The target was a VRR-NUC domain-containing protein.

Target sequence: MQTRRKRSLSKKTEDITECSPGTGKPLPSEHEEQCAFVSSFRKAFPGVRIIAVPNGGWRDIRTAARLKAEGVCRGVPDLFIPEWGLWIEMKRQKGGAVSDAQKDWLEYLDGIGYGAVVCCGAAEAMNAVLAWREAVKDGCLSIRLG

Starting antibody Fv: VH: QVQLQQSDAELVKPGASVKISCKASGYNLTYFSIHWVKQKPEQGLEWIGYIKIQIDDTKYNEKFKGKATLTADKSSSTAYMQLNSLTSEDSAVYFCKMNAAGYWGQGTTLTVSS VL: DIVMTQSQKFMSTSLGNRVSVTCKASQNIDSILAWFQQKPGQSPKTLIYSASNRYSGVPDRFTGSGSGTDFTLTINNVQSEDLAEYFCQQLRNPPYTFGGGTKLEIK

Structure prediction before any mutation:
């Protein structure tokens, strides 16, 4: 399901990094990649919870102010796995951009001890969670919620 | 426990360049941030910068811009720090660290001597 | 740049005692501070992240506290293996600066 957006990003983003070179084939959307990953994750790790953070686009000033007052923040990563302390920003395989707000959140989360990764497609997201799970099990990363 | 393996100690002449590597045995560093830290005897620790390997995003302490260049090779899962135009002030132990508050590498001693 | 100050460069204690290492930030860093232990001839080892959370494998006798600008690492029941230098690092704003270190000696 495509949410729209209106979004004409008028600011100049000089940090945009593409995740992969193009192919010739149409690639799944970010939404399709996130859905595929969540489905694969739930099959691979039954009983490990994963939640999505609603990062809706702008509508109008009143709606944005209400959502902000309720705690919605721009740039928060798309997915969180509480048991592993891992935040995931989902991007499509090619052409996905990481905004300055997203980079700020990733840096903040890293600084307070969470995992904070950008994943370009569902397959990469599975690889990332496997790497993180092994690091947590081996004591490389210590996450305590609470 | 995880070991961040750094390249061996270096003895170099002033004006040279050196490239220090950082790799985790058995882990793919692509999905972590790698921080670099300088420790001089009796002067403590200085943060140099980080690289997020997956998106090739770097941030530097302004003091080290032009001195240090952080890169990575995704295929070998290895992070690198290059130090240029070396002087005796660059003689130090350099550490990589996996994430902001994670594991530290064993350190690489750099000696710049005429 | 945020200056991190550890006012005591040296501390001396006996086995079994409690010691507190302090770290002060020149501006608010919330709770985004880590503590590291560096034993002689070794690389640093993470003890505490986010001011109060123990890293995996760190004994319960190490506790971290504080927020804002004033932070404390407390070592209860000091053991001989705690002979080390202790550093704080703020991780709130780059450059991510360290304190000058506190060397703990065991009498």
């Amino acid at each position: 399901m495509q949410t729209r957006r209106k979004r004409s990003l008028s600011k100049k983003t000089e940090d945009i990094t593409e995740c992969s070179p193009g192919t010739g084939k149409p690639l799944p959307s970010e939404h399709e990649e996130q859905c595929a990953f969540v489905s694969s994750f739930r099959k691979a790790f039954p009983g490990v919870r994963i939640i999505a953070v609603p990062n809706g686009g702008w509508r109008d000033i009143r709606t944005a102010a209400r959502l902000k007052a309720e705690g919605v923040c721009r740039g928060v990563p798309d997915l969180f796995i509480p048991e592993w302390g891992l935040w995931i920003e989902m991007k499509r395989q090619k052409g996905g951009a990481v905004s300055d707000a997203q980079k700020d959140w990733l840096e903040y989360l890293d600084g307070i001890g969470y995992g904070a990764v950008v994943c370009c497609g569902a397959a990469e997201a599975m690889n990332a969670v496997l790497a993180w799970r092994e690091a947590v099990k081996d004591g490389c990363l210590s996450i305590r919620l609470g | 426990q995880v070991q961040l393996q750094q390249s061996d100690a270096e003895l170099v002449k002033p004006g040279a360049s050196v490239k220090i590597s950082c790799k985790a045995s058995g882990y793919n560093l692509t999905y972590f941030s790698i921080h670099w830290v300088k420790q001089k005897p009796e002067q403590g620790l200085e943060w140099i910068g980080y690289i997020k390997i997956q998106i090739d995003d770097t941030k530097y302490n302004e003091k080290f811009k032009g001195k240090a260049t952080l890169t990575a090779d995704k295929s070998s899962s290895t992070a690198y720090m290059q130090l240029n135009s070396l002087t005796s002030e660059d003689s130090a132990v350099y550490f990589c660290k996996m994430n902001a508050a994670g594991y530290w590498g064993q350190g690489t001693t750099l000696t710049v001597s005429s | 740049d945020i200056v991190m100050t550890q006012s005591q460069k040296f501390m001396s204690t006996s086995l079994g005692n409690r010691v507190s290492v302090t770290c002060k930030a020149s501006q608010n860093i919330d709770s985004i501070l880590a503590w590291f232990q560096q034993k002689p001839g070794q690389s640093p080892k993470t003890l505490i992240y986010s001011a109060s959370n123990r890293y995996s494998g760190v004994p319960d006798r190490f506790t971290g506290s504080g927020s804002g600008t004033d932070f404390t690492l407390t070592i209860n029941n000091v053991q001989s293996e705690d002979l080390a230098e202790y550093f704080c690092q703020q991780l709130r704003n780059p450059p991510y600066t360290f304190g000058g270190g506190t060397k703990l000696e065991i009498k």

All structures and outcomes here came from computational prediction, not from measurement in an assay.

The first candidate carried light S56Q in CDR-L2 (numbering is sequential along each chain), and its predicted affinity held steady. The serine had only grazed target Gly139, whereas the longer glutamine lay against Gly139 and Ile143. Meanwhile, heavy Tyr103 lost its hydrogen bond to the backbone of target Gly139, so gains and losses may have cancelled. The starting design remained the parent sequence, the best so far and the basis for the next candidate.

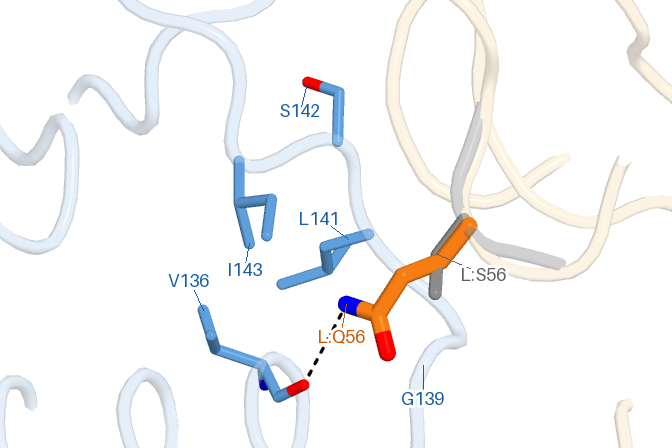
Light S56Q is shown near target Gly139 and Ile143, with the old side chain gray, the new one orange and target residues blue. Each close-up shows one of several predicted models, with close polar atoms joined by dashes; some don't hold up in repeat predictions, and the text doesn't count them.

When heavy K52L was made in CDR-H2, binding was predicted to be better. The lysine had sat at the edge of contact with target Leu106, Asp110 and Ala116, forming no salt bridge. Leucine made no consistent contact itself, but heavy Ile55 now reached target Val98, and heavy Phe32 reached target Ala131. Removing a poorly paired charge beside nonpolar residues may have let the surrounding loops settle. This candidate became the parent sequence.

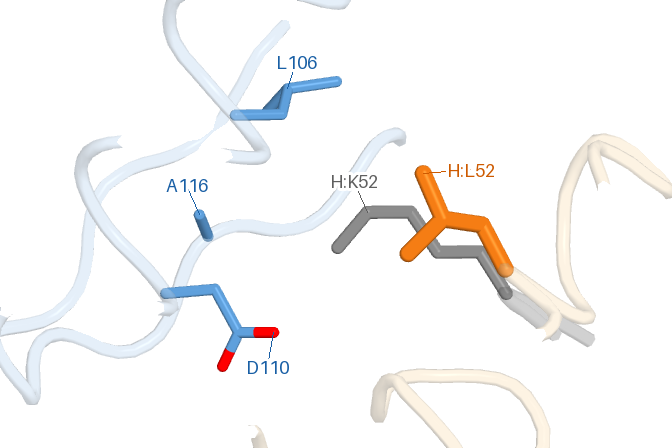
Heavy K52L is shown with target Leu106, Asp110 and Ala116.

With heavy D57W/light S56V, the modelled binder held the target more firmly. Heavy position 57, in CDR-H2, gave up a salt bridge to target Lys103, but tryptophan still rested against that lysine, whose long side chain suits an aromatic face. Light Val56 kept the serine's contact with target Ser142, added a backbone hydrogen bond to it and also met Gly139. Neither replacement was tested alone, so the credit could not be divided. Both were carried forward.

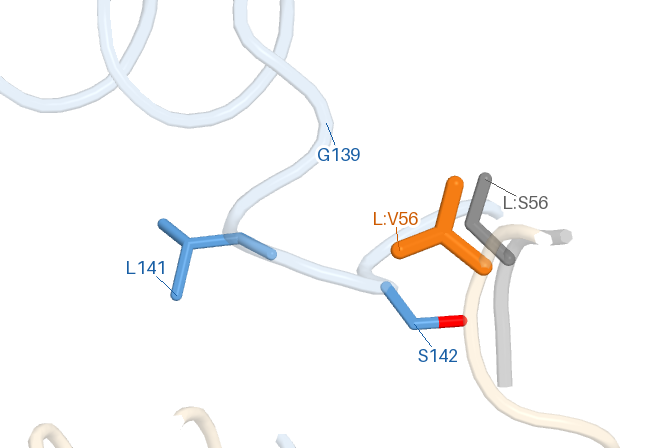
Light S56V is shown with target Gly139, Leu141 and Ser142, the old binder laid onto the new pose.

The candidate with heavy Q54S/W57D, both in CDR-H2, was predicted to underperform the parent sequence. Heavy Gln54 had lain against target Glu124 and hydrogen-bonded to it, while the shorter serine bonded to the backbone of target Val118 instead. Heavy Asp57 restored the salt bridge to target Lys103. Losing the aromatic surface, the Glu124 contact or both may have outweighed that ion pair, and the replacements were dropped.

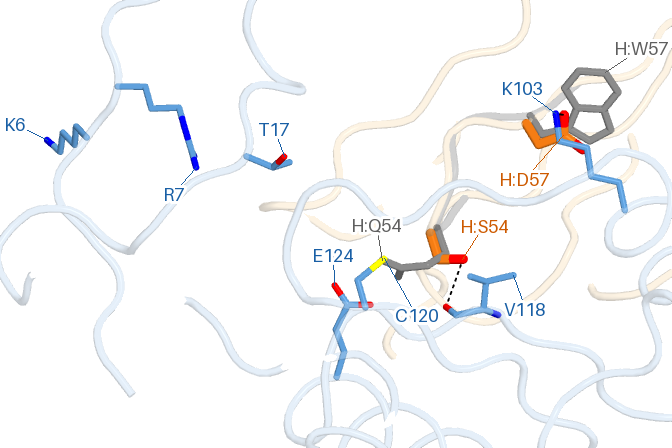
Heavy Q54S/W57D is shown with target Lys103, Val118 and Glu124.

When introduced alone, heavy Q54N had no appreciable effect on predicted binding. Asparagine, one carbon shorter than glutamine, kept a hydrogen bond to target Glu124 and added one to the Val118 backbone, but no longer packed against Glu124. Either amide seemed to suit this polar spot, and the parent sequence kept glutamine.

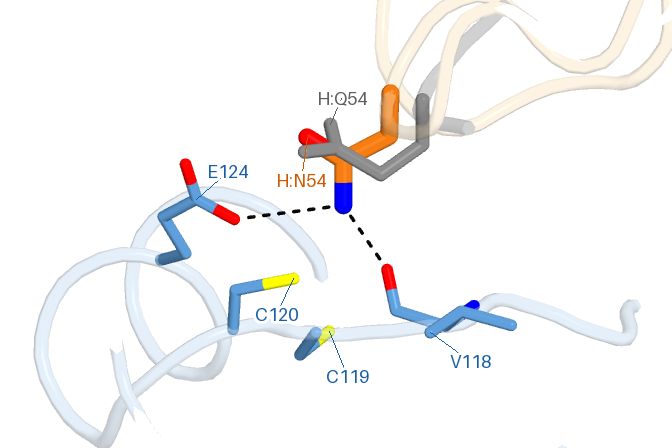
Heavy Q54N is shown beside target Val118, Cys120 and Glu124.

The binder was next changed by heavy I55V in CDR-H2, and what followed was a predicted impairment. Isoleucine had spanned target Val98 and Val118, whereas valine reached only Val118. Heavy Tyr31 also lost contact with target Val117. A single methyl group apparently mattered for bridging the two hydrophobic side chains, and isoleucine was retained.

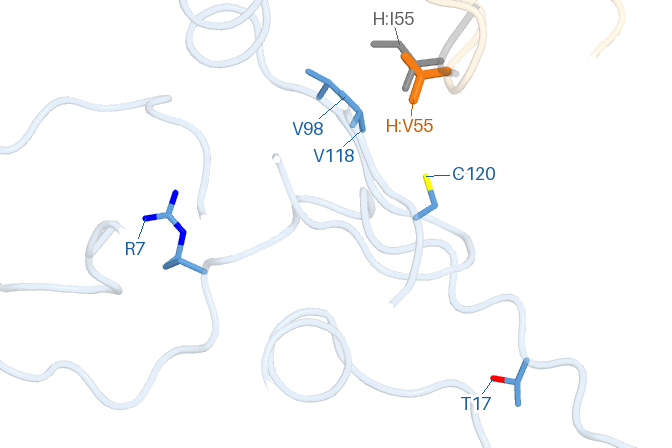
Heavy I55V is shown with target Val98 and Val118.

For the heavy F32I candidate, predicted affinity declined sharply. This CDR-H1 phenylalanine had nestled among target Ala131, Trp132, Ala135 and Leu141, and isoleucine kept only a glancing contact with Leu141. Hydrophobic character alone was evidently not enough: the patch probably needed the reach and broad face of the ring. The replacement was discarded.

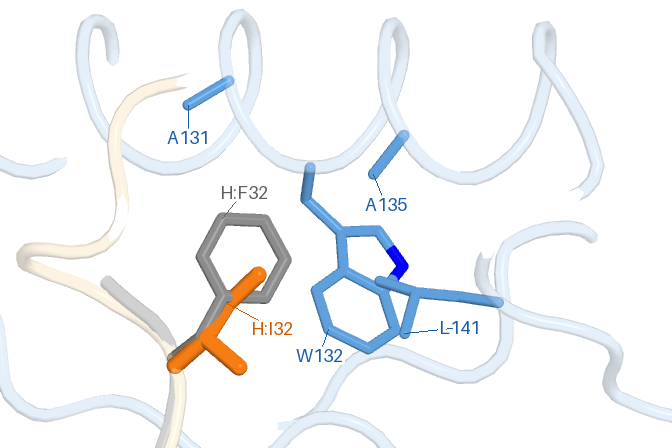
Heavy F32I is shown among target Ala131, Trp132, Ala135 and Leu141.

Once heavy I55L/W57Q was made, binding was expected to be poorer. Leucine preserved the contacts with target Val98 and Val118, but glutamine scarcely reached target Lys103, where tryptophan had rested. The contacts pointed to the lost ring as the likelier cause, although a cost from leucine's different branching could not be excluded. The parent sequence stayed as it was.

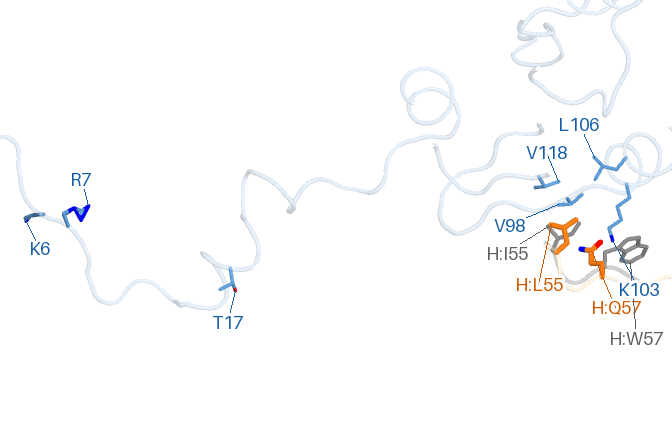
Heavy I55L/W57Q is shown with target Val98, Lys103 and Val118.

With heavy W57Y/light Y55M, the binder held the target about as firmly in the prediction. Heavy Tyr57 lay against target Lys103 as tryptophan had, consistent with either ring serving there. In CDR-L2, light Tyr55 had contacted target Cys140, Leu141 and Ser142 and hydrogen-bonded to the Cys140 backbone, while methionine merely brushed Cys140 and Ser142. A regained hydrogen bond from light Tyr96 to target Glu107 may have compensated, but the contacts did not fully explain the tolerance. Neither replacement was kept.

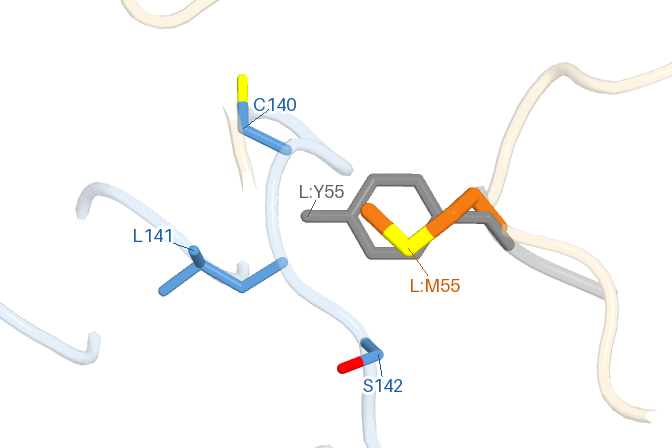
Light Y55M is shown beside target Cys140, Leu141 and Ser142.

The candidate with heavy I55H fell short of the parent sequence in predicted binding. Like valine before it, histidine kept target Val118 and lost Val98. Its flat, polar ring was probably a poor partner for two aliphatic side chains, and a new contact between heavy Trp57 and target Leu106 did not make up the difference. Isoleucine stayed.

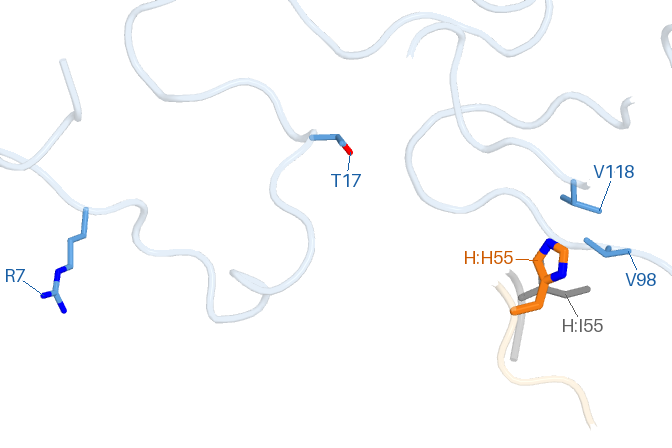
Heavy I55H is shown near target Val98 and Val118.

Introducing heavy I55F greatly impaired predicted binding. Phenylalanine lay against target Val118 and Cys120 and gave up Val98, which heavy Trp57 contacted instead. Farther away, light Tyr55 lost target Leu141 and light Pro94 lost target Glu107. The bulky ring may have disturbed the fit across the interface, suggesting that this position depended on shape as well as hydrophobicity. It was not carried forward.

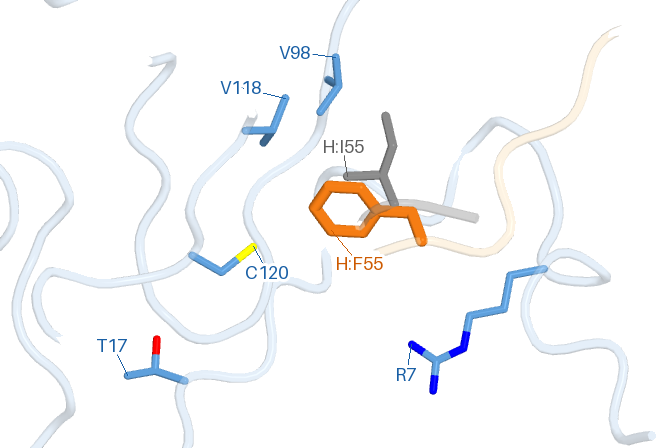
Heavy I55F is shown with target Val98, Val118 and Cys120.

The binder was then changed by heavy Y50H in CDR-H2, with no net effect on computed binding. Histidine reproduced both of tyrosine's roles, lying against target Glu107 and hydrogen-bonding to it. A ring bearing a hydrogen-bond donor appeared sufficient beside this carboxylate. The parent sequence kept tyrosine.

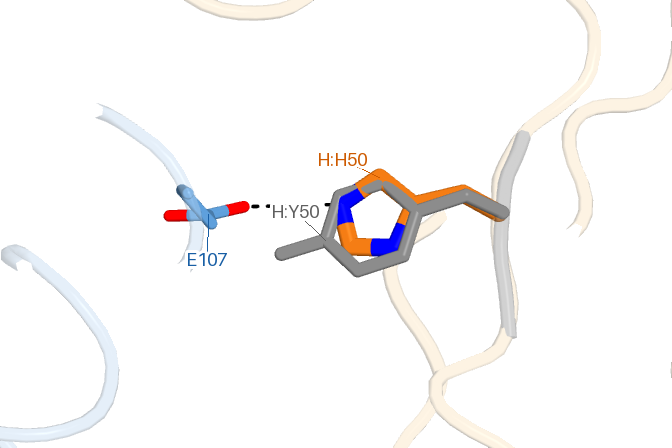
Heavy Y50H is shown beside target Glu107.

For the heavy S33F candidate, predicted affinity improved. This CDR-H1 serine had offered a hydrogen bond to target Asp110, whereas phenylalanine covered Leu106, Asp110 and Ala116, the patch that heavy Lys52 had once skirted. Next door, heavy Phe32 exchanged target Ala135 for Val117. Burying nonpolar surface probably repaid the loss of both the serine's hydrogen bond and the one from heavy Gln54 to target Glu124. This candidate became the parent sequence.

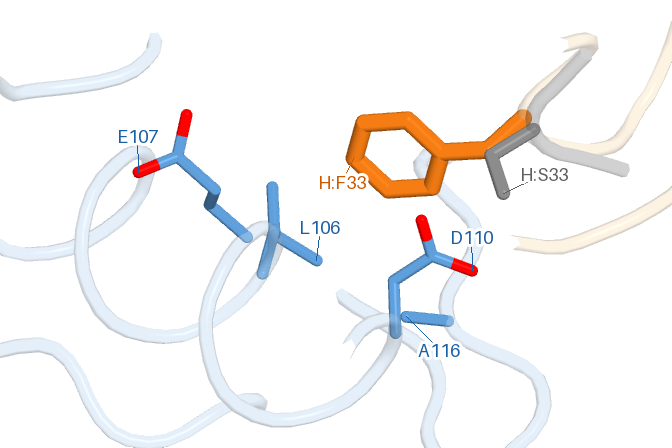
Heavy S33F is shown with target Leu106, Asp110 and Ala116.

When heavy A100E was made in CDR-H3, binding was predicted to be poorer. Alanine had sat against target Asp110 and hydrogen-bonded to it through the backbone. With glutamate the binder shifted on the target, and the new residue formed hydrogen bonds to target Asn127 and, through backbone, to Glu124, whose like charge lay close by. A larger, acidic side chain probably could not be accommodated beside Asp110. Alanine was retained.

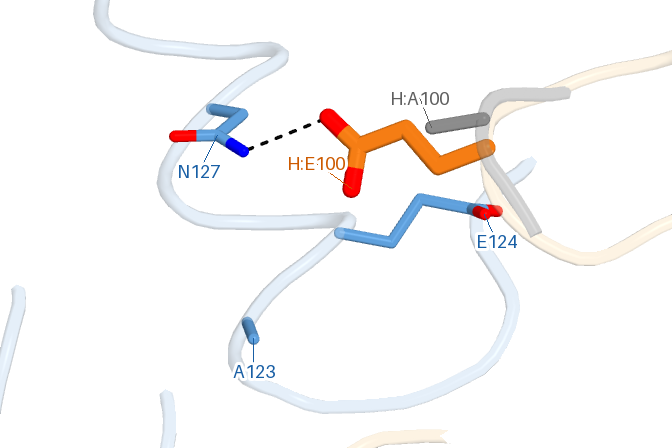
Heavy A100E is shown with target Ala123, Glu124 and Asn127, the old binder laid onto the new pose.

With heavy Y31Q/A100Y, the modelled binder held the target less firmly. Heavy Tyr31 in CDR-H1 had lain along target helix residues Glu124, Asn127, Ala128 and Ala131, while glutamine made only faint contacts. The pose shifted again, and heavy Tyr100 lay away from target Asp110, against a surface including Tyr114, Trp132 and Ile143. Both candidates that enlarged heavy Ala100 had moved the binder, which suggested limited room there, though the loss of heavy Tyr31 could also have contributed. Neither replacement was kept.

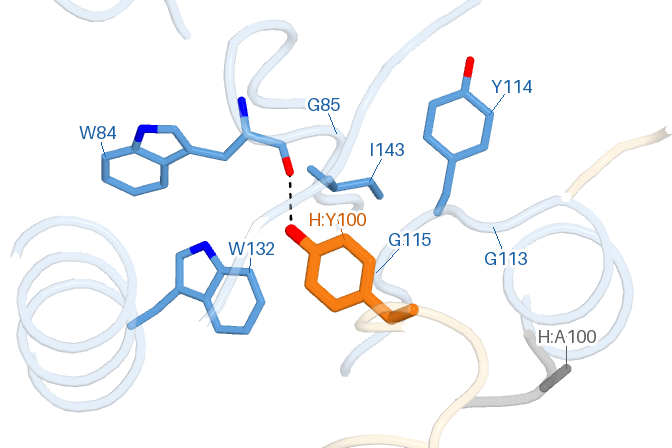
Heavy A100Y is shown with target Trp84, Tyr114, Trp132 and Ile143, the old binder laid onto the new pose.

The best design overall combined heavy S33F/K52L/D57W with light S56V. It was predicted to bind far better than the starting antibody, and its interface was modelled with confidence.

Final sequence: VH: QVQLQQSDAELVKPGASVKISCKASGYNLTYFFIHWVKQKPEQGLEWIGYILIQIDWTKYNEKFKGKATLTADKSSSTAYMQLNSLTSEDSAVYFCKMNAAGYWGQGTTLTVSS VL: DIVMTQSQKFMSTSLGNRVSVTCKASQNIDSILAWFQQKPGQSPKTLIYSASNRYVGVPDRFTGSGSGTDFTLTINNVQSEDLAEYFCQQLRNPPYTFGGGTKLEIK

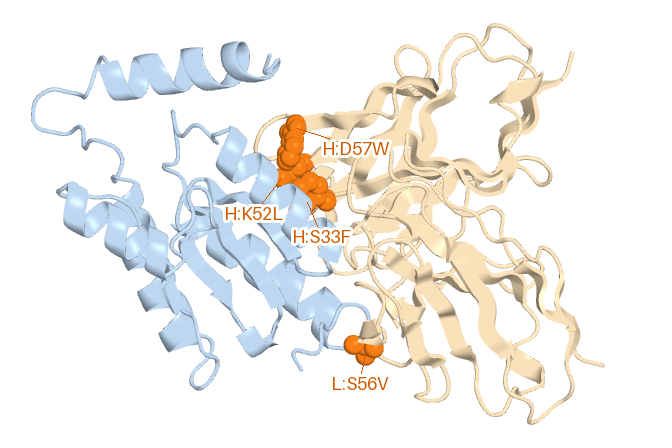
The whole final complex is shown with the target pale blue, the binder pale orange and the side chains that differ from the start as orange spheres.

Against this target, the predictions favored well-fitted hydrophobic side chains on CDR-H1 and CDR-H2. These were phenylalanine at heavy 32 against target Ala131 and Trp132, phenylalanine at heavy 33 over target Leu106 and Ala116, and isoleucine at heavy 55 bridging target Val98 and Val118. Leucine was preferred to lysine at heavy 52. An aromatic ring at heavy 57 against target Lys103, tyrosine at heavy 31 along the helix and valine at light 56 near target Ser142 also appeared favorable, although that evidence came from paired replacements.

Around this core, the target's acidic residues had polar partners: Asp110 had heavy His35 and the backbone bond of heavy Ala100, Glu107 had heavy Tyr50 and Lys59, and Glu124 had heavy Lys74. The predictions tolerated histidine at heavy 50 and asparagine at heavy 54, both of which preserved hydrogen bonding. They disfavored a large or acidic residue at heavy 100 and a shorter or polar one at heavy 55. Most of all, they argued against exchanging the ring at heavy 32 for isoleucine, or the isoleucine at heavy 55 for phenylalanine.